# Nanobody design against TusB

The target was the sulfurtransferase complex subunit TusB from Methanomassiliicoccales.

Target sequence: MRSKLFIMLKSPHEFTGYDLVRSMGEGAPSAALLFEDAVLFAANAKKGKEIGSVVKDVYVIKDDWEARGLPLAMPGFKIVDYSEAVDLIMERFEQTITV

Starting nanobody, numbered sequentially along the chain: QVQLQESGGGLVQPGGSLRLSCIASGRTDNINVFGWFRQVPGKERTFVSGILLIIGRPYYVNSVKGRFTISRDRAKNTVYLQMNSLKPEDTAVYYCAAKQDYDTYAYWGQGTQVTVSS

Here is the predicted structure of the unmutated complex.
Amino acid sequence: MRSKLFIMLKSPHEFTGYDLVRSMGEGAPSAALLFEDAVLFAANAKKGKEIGSVVKDVYVIKDDWEARGLPLAMPGFKIVDYSEAVDLIMERFEQTITV
Amino acid sequence: QVQLQESGGGLVQPGGSLRLSCIASGRTDNINVFGWFRQVPGKERTFVSGILLIIGRPYYVNSVKGRFTISRDRAKNTVYLQMNSLKPEDTAVYYCAAKQDYDTYAYWGQGTQVTVSS
């Protein structure tokens, strides 16, 4: 089974891809990598739990997270810098899917 | 399918400059990232600079910030790495890489040698 990294840019308010992420990630190691306004999933426990229920791991890009200055509501989400994010995209996961 | 073709490596003195080019051909419409990596013999390949194409934002490792500039010419499907103020520790084989949505693997160029020496 192929590991999948879902690249997310949309805010929790805009994001509508839960069923797609669930179905494409089923039976395979899957994670989400949050850029831009998608980092706000980490500041909203309800929305964070919703996305955390459809992937195994959630990564949050450090620069976008710090720029917003909000308290972390999802302590299980992993803050990563760009070097770590490139490693995830290029080396750690077999497929990347922008949702 | 994406094919990547690198050029611009060479021998340069410390403090000098080089401009690397990476031309992408084939199906380039769903690439989500371009990156430059470098590898010193006996060490793992490491990230240097990249562009996340959906937002157009450049990224750099700290050791090259202020000295290297990544840019893109959309009309030519070309990504550049302008390398200024080169140091001996920048000596490496430089690789261009790209990843597309839904592809199983990243695409890599063959590498171009950059040597910074007196």

Every structure and outcome here was a computational prediction, not a laboratory measurement.

## Step 1: V33L and Y102F

With V33L in CDR1 and Y102F in CDR3, predicted recognition of the target was better. The starting nanobody had no reliable placement, but now L33 lay against target helix residues V86, I89 and M90. F102 met target M24 and I97, while its backbone hydrogen-bonded to target Q95 and T96. The longer leucine plausibly reached a hydrophobic patch, though the swaps were not tested separately. This design became the reference, the best so far.

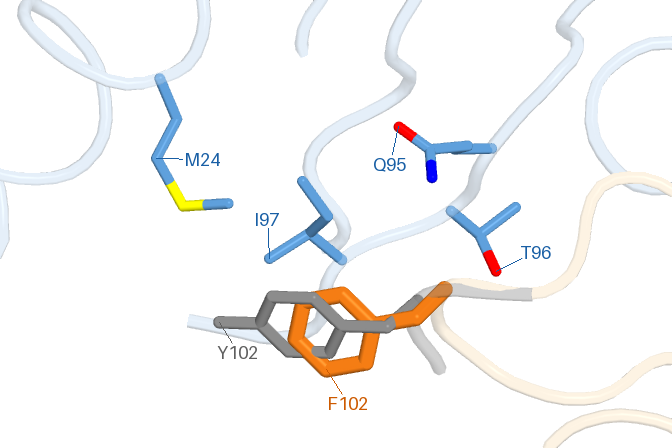
Y102F near target M24, Q95, T96 and I97, with the old side chain gray, the new one orange and target residues blue. Here and below, any dashes link polar atoms that lie close in one sampled model; only those that persist from model to model count as bonds in the text.

## Step 2: I55L and R57Y

There was reason to expect that I55L and R57Y, both in CDR2, made binding neither stronger nor weaker. L55 kept target F35 and exchanged target L9 for E36. R57 had formed salt bridges with target E36 and D64 and a hydrogen bond to target Y82, whereas Y57 only grazed the acids. Those charged contacts therefore seemed dispensable. The reference stayed.

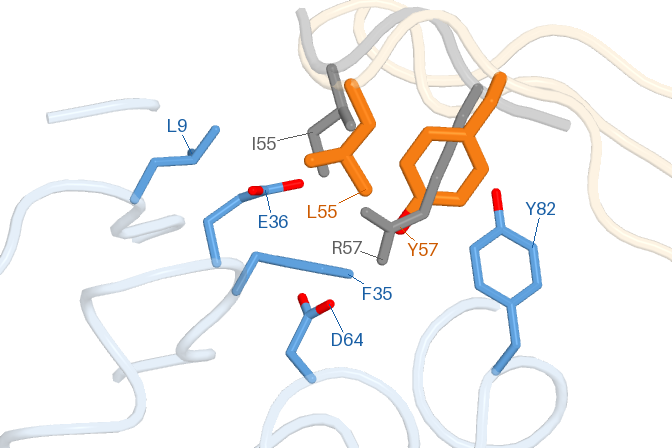
I55L and R57Y near target L9, F35, E36, D64 and Y82.

## Step 3: L52I and Y59S

The CDR2 pair L52I and Y59S did not move predicted binding. I52 kept target F35 and added target I89, and S59 still touched target Y82 without a ring. Binder F47 gained contact with target S83, and binder K99 a hydrogen bond to the target I89 backbone. The additions may have offset the smaller side chain at 59. Neither swap was kept.

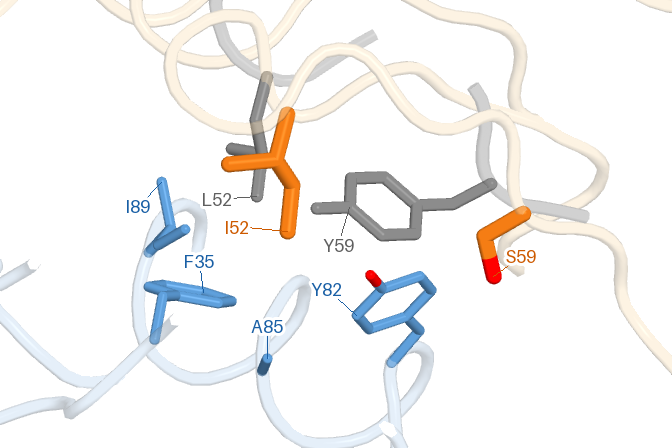
L52I and Y59S near target F35, Y82, A85 and I89.

## Step 4: I54S and T104N

With I54S in CDR2 and T104N in CDR3, modelled recognition was intact. The small, polar S54 largely withdrew from target L9 and T98, while N104 rested against target R2 as threonine had. Binder N32 moved its hydrogen bond from target T96 to T98, binder Y59 reached target F35, and binder K65 paired with target D63. These rearrangements may have compensated for the lost packing. The reference was unchanged.

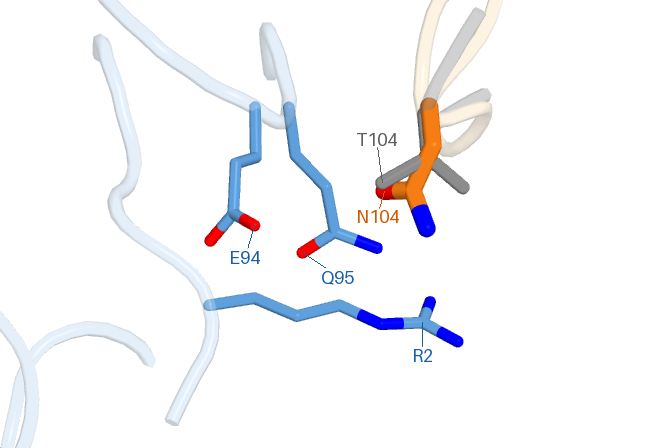
T104N near target R2, E94 and Q95.

## Step 5: L52F

There was reason to expect that L52F alone made binding stronger. Leucine at this CDR2 position had touched only target F35, but phenylalanine also reached target Y82, V86 and I89. The broad ring appeared to fill the hydrophobic space between the target's strand and helix, next to the patch covered by binder L33. This became the reference.

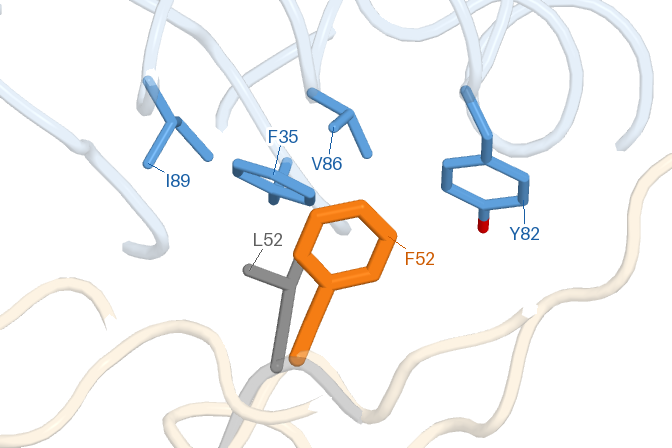
L52F near target F35, Y82, V86 and I89.

## Step 6: F102Y and T104D

F102Y and T104D in CDR3 improved predicted binding. The restored Y102 kept the backbone hydrogen bonds and the contact with target I97, and touched target M24, which F102 no longer did in the reference. D104 replaced threonine's hydrogen bond to target R2 with a salt bridge and also bonded to target Q95. Binder F37 lost target V86. An acid suited the arginine chemically, but either swap could have supplied the gain. Both were carried forward.

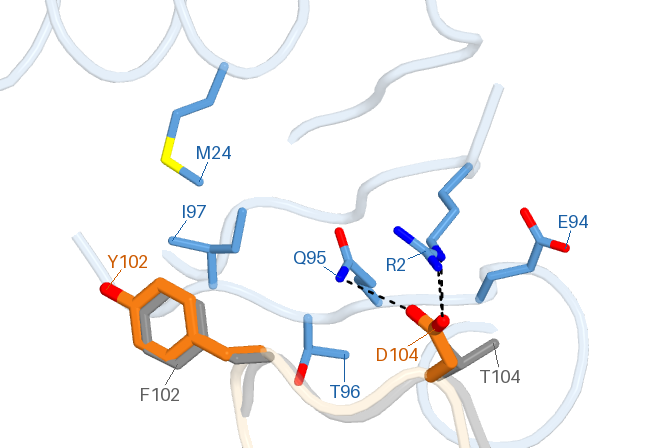
F102Y and T104D near target R2, M24, E94, Q95, T96 and I97.

## Step 7: F52S, Y105W and A106V

With F52S in CDR2 and Y105W and A106V in CDR3, predicted recognition was far poorer. The nanobody could no longer be placed reliably. Serine removed the ring that had covered target F35, Y82, V86 and I89, a likely cause given step 5. Added bulk at 105, near target E94, or at 106, against target M90, might also have contributed. All three swaps were dropped.

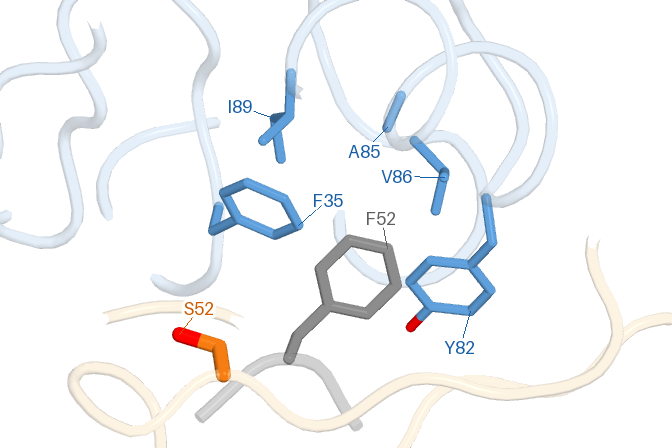
F52S near target F35, Y82, A85, V86 and I89.

## Step 8: I55V and D101N

I55V in CDR2 and D101N in CDR3 were expected to make binding weaker. V55 retained target F35 and E36. N101 kept its hydrogen bonds to target T98 but lost both the bond and the packing with target T96. Binder K99 shifted its backbone partner from target E94 to I89, binder Q100 gained a bond to target T96, and binder I54 and R57 lost target I7 and Y82, respectively. The neutral amide, a weaker hydrogen-bond acceptor than aspartate, was the likelier culprit. The reference stayed.

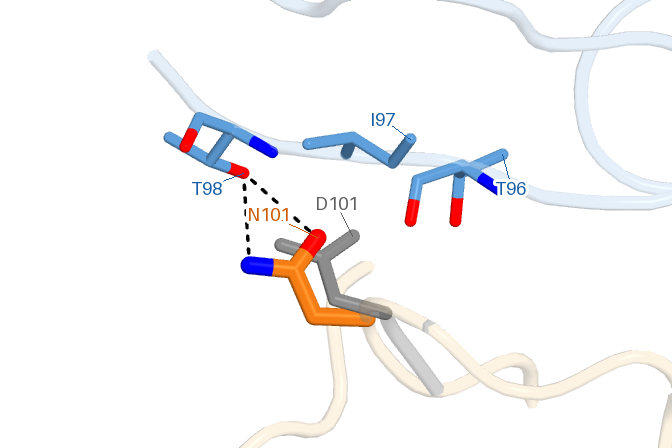
D101N near target T96, I97 and T98.

## Step 9: Y105G

The single CDR3 swap Y105G improved predicted binding. Tyrosine had only brushed target E94, whereas glycine formed a hydrogen bond with it, backbone to backbone. Binder K99 also gained bonds to the backbones of target I89 and F93. Removing the ring probably let CDR3 bend and settle closer to this target loop. This became the reference.

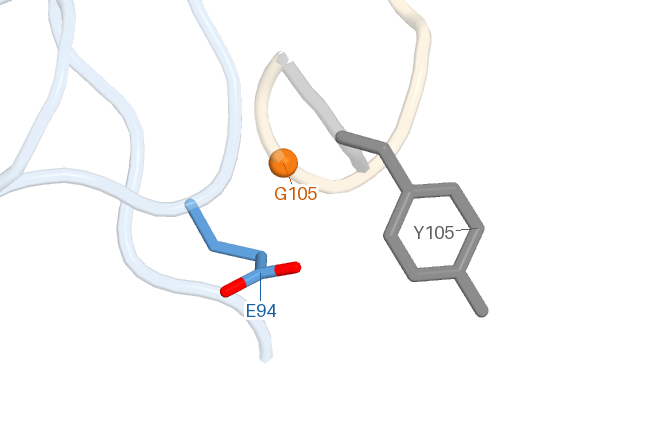
Y105G near target E94.

## Step 10: A98F

In the A98F variant, modelled recognition was poorer. At this position at the base of CDR3, both alanine and phenylalanine made only glancing contact with target M90, so the contacts did not explain the decline. The ring may have crowded the nanobody's own structure. A98 was retained.

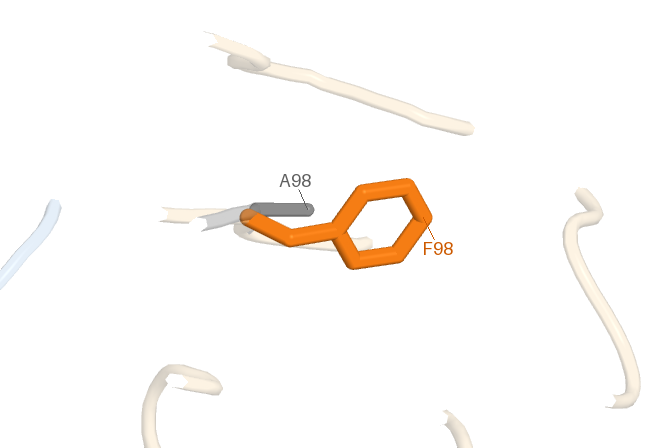
A98F, with no target residue close enough to be drawn.

## Step 11: N32V, I55V and D103A

There was reason to expect that N32V in CDR1, I55V in CDR2 and D103A in CDR3 together made binding stronger. V32 gave up asparagine's hydrogen bond to target T96, kept target I7 and added target I89, extending the hydrophobic contact. V55 held target F35 and E36, and binder K99 gained target Q95. A103 remained at the fringe of target E94 and Q95, though losing an acid there might have eased repulsion. No swap was isolated, and all three entered the reference. Valine's acceptance at 55 added to the suspicion of D101N in step 8.

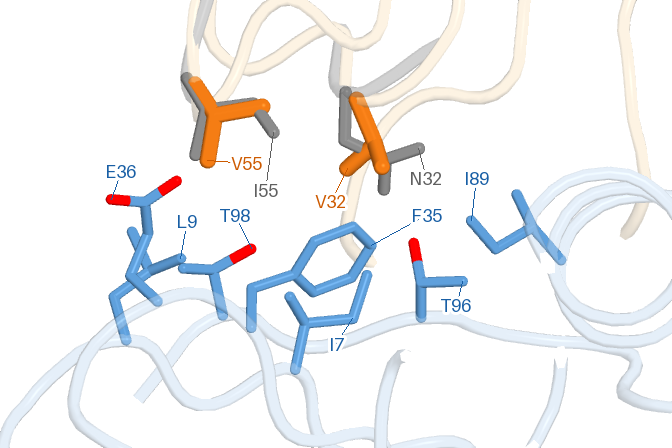
N32V and I55V near target I7, L9, F35, E36, I89, T96 and T98.

## Step 12: L33P, F52W and D101L

L33P, F52W and D101L, one in each CDR, severely impaired predicted binding. No dependable binding arrangement remained. Proline could have distorted CDR1 where leucine met target V86, I89 and M90. Tryptophan may have overfilled the space beside target F35, and leucine could not reproduce aspartate's side-chain hydrogen bonds to target T96 and T98. The damage could not be assigned to one swap, and none was kept.

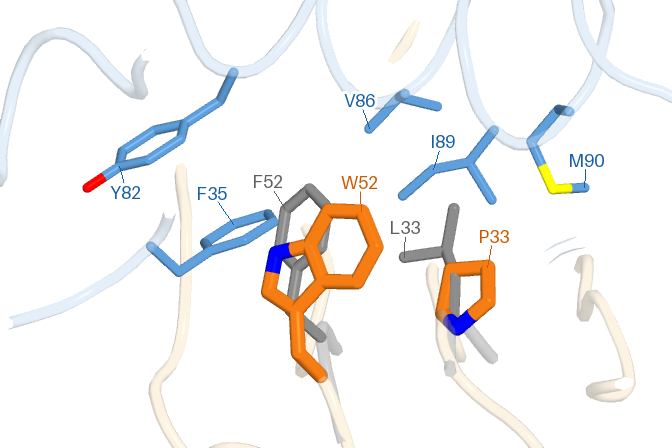
F52W and L33P near target F35, Y82, V86, I89 and M90.

## Step 13: N30G and L53V

With N30G in CDR1 and L53V in CDR2, predicted recognition was intact. Neither position consistently touched the target before or after, which probably explained the tolerance. Binder V32 lost target I89 and binder R57 lost target Y82, at no evident cost. The reference stayed.

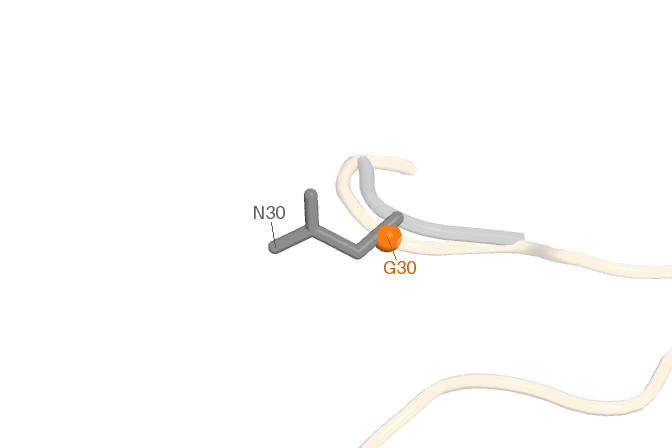
N30G, with no target residue close enough to be drawn.

## Step 14: F34I and G56N

F34I in CDR1 and G56N in CDR2 were expected to make binding stronger. Neither position made lasting contact with the target in either form, and the only change elsewhere was that binder I54 lost target L9. The contacts thus left the gain unexplained, although an effect on loop shape was possible. Both swaps entered the reference.

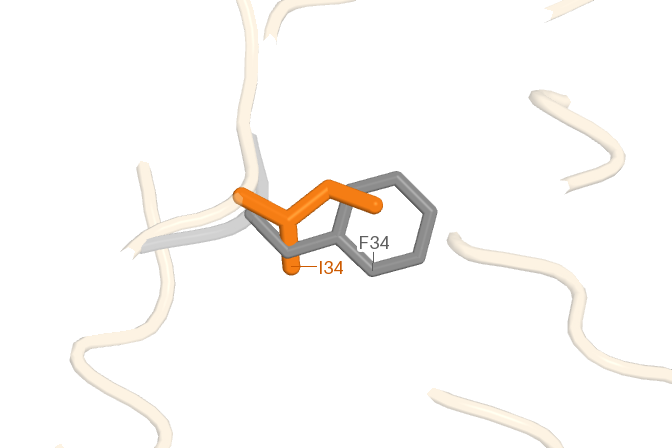
F34I, with no target residue close enough to be drawn.

## Step 15: Y59F

Y59F in CDR2 did not move predicted binding. Phenylalanine lay against target Y82 and S83 just as tyrosine had, suggesting that the hydroxyl contributed little. Binder K99 lost its bond to the target E94 backbone without apparent penalty. The reference kept Y59.

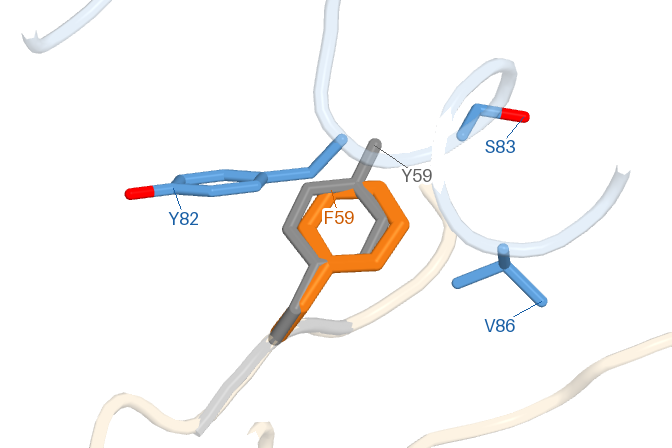
Y59F near target Y82, S83 and V86.

## Step 16: L33R and Y59Q

With L33R in CDR1 and Y59Q in CDR2, modelled recognition was far poorer. R33 kept target V86 but lost I89 and M90, and binder A106 also lost target M90. Q59 kept target Y82 but not S83. Because serine at 59 had been tolerated in step 3, the charge placed on the hydrophobic helix face was the more probable cause. Both swaps were discarded.

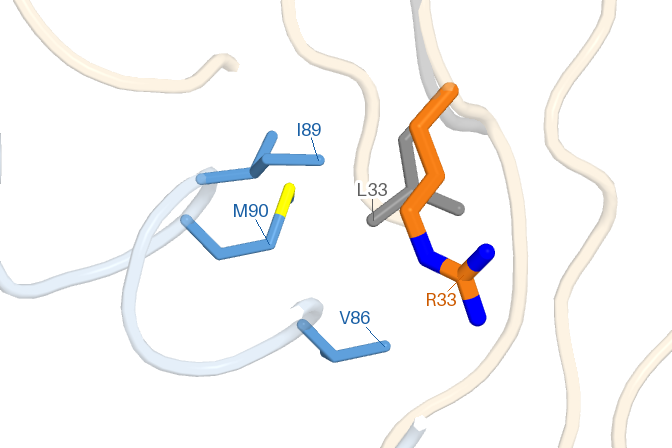
L33R near target V86, I89 and M90.

## Step 17: D104T

There was reason to expect that D104T in CDR3 made binding neither stronger nor weaker. Threonine lost the salt bridge to target R2 and the hydrogen bond to target Q95, but still touched and hydrogen-bonded to R2. A neutral polar residue apparently sufficed, which cautioned against crediting the salt bridge for step 6. The reference kept D104.

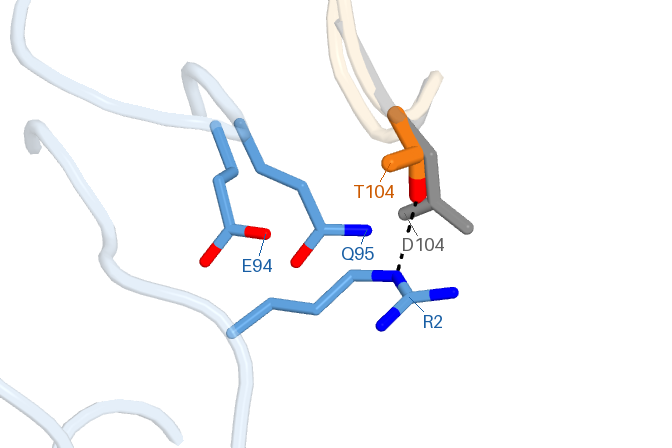
D104T near target R2, E94 and Q95.

## The final design

The best design was the reference set in step 14, which was predicted to bind far better than the start and had a confidently modelled interface. It carried N32V, V33L, F34I, L52F, I55V, G56N, D103A, T104D and Y105G, with the original tyrosine restored at 102.

Final nanobody: QVQLQESGGGLVQPGGSLRLSCIASGRTDNIVLIGWFRQVPGKERTFVSGIFLIVNRPYYVNSVKGRFTISRDRAKNTVYLQMNSLKPEDTAVYYCAAKQDYADGAYWGQGTQVTVSS

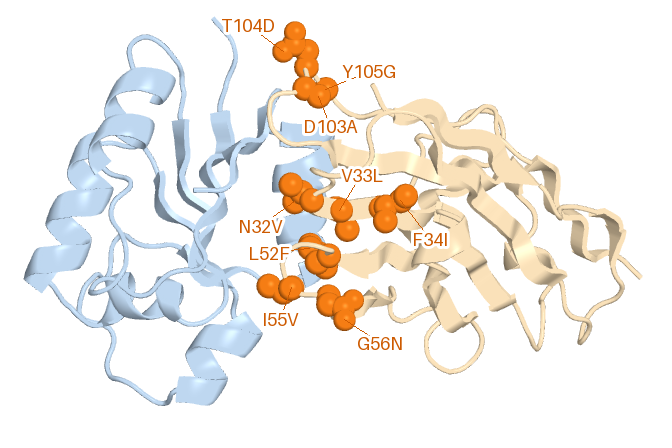
The whole final complex, with the target pale blue, the binder pale orange and side chains that differ from the start as orange spheres.

## What this target wanted from a binder

The predictions favored hydrophobic cover over target F35 and the helix face bearing Y82, V86, I89 and M90. Phenylalanine at binder 52 had the clearest support, with leucine at 33 beside it. Binder V32, I54, V55, Y59, A106 and framework residues F37 and F47 completed the patch.

Along the target's E94 to T98 segment, the predictions favored a close-fitting, hydrogen-bonded CDR3. Binder D101 engaged target T96 and T98, K99 reached the target backbone, and Y102 combined backbone bonds with an aromatic ring against target M24 and I97. Glycine was preferred over tyrosine at binder 105, while aspartate or threonine served at 104, facing target R2. Binder positions 30, 53, 54, 55, 57 and 59 accepted at least some substitution.

The predictions disfavored phenylalanine at binder 98. They also argued against arginine or proline at 33, serine or tryptophan at 52, replacing D101, and extra bulk at 105 and 106, although these were only tested alongside other swaps.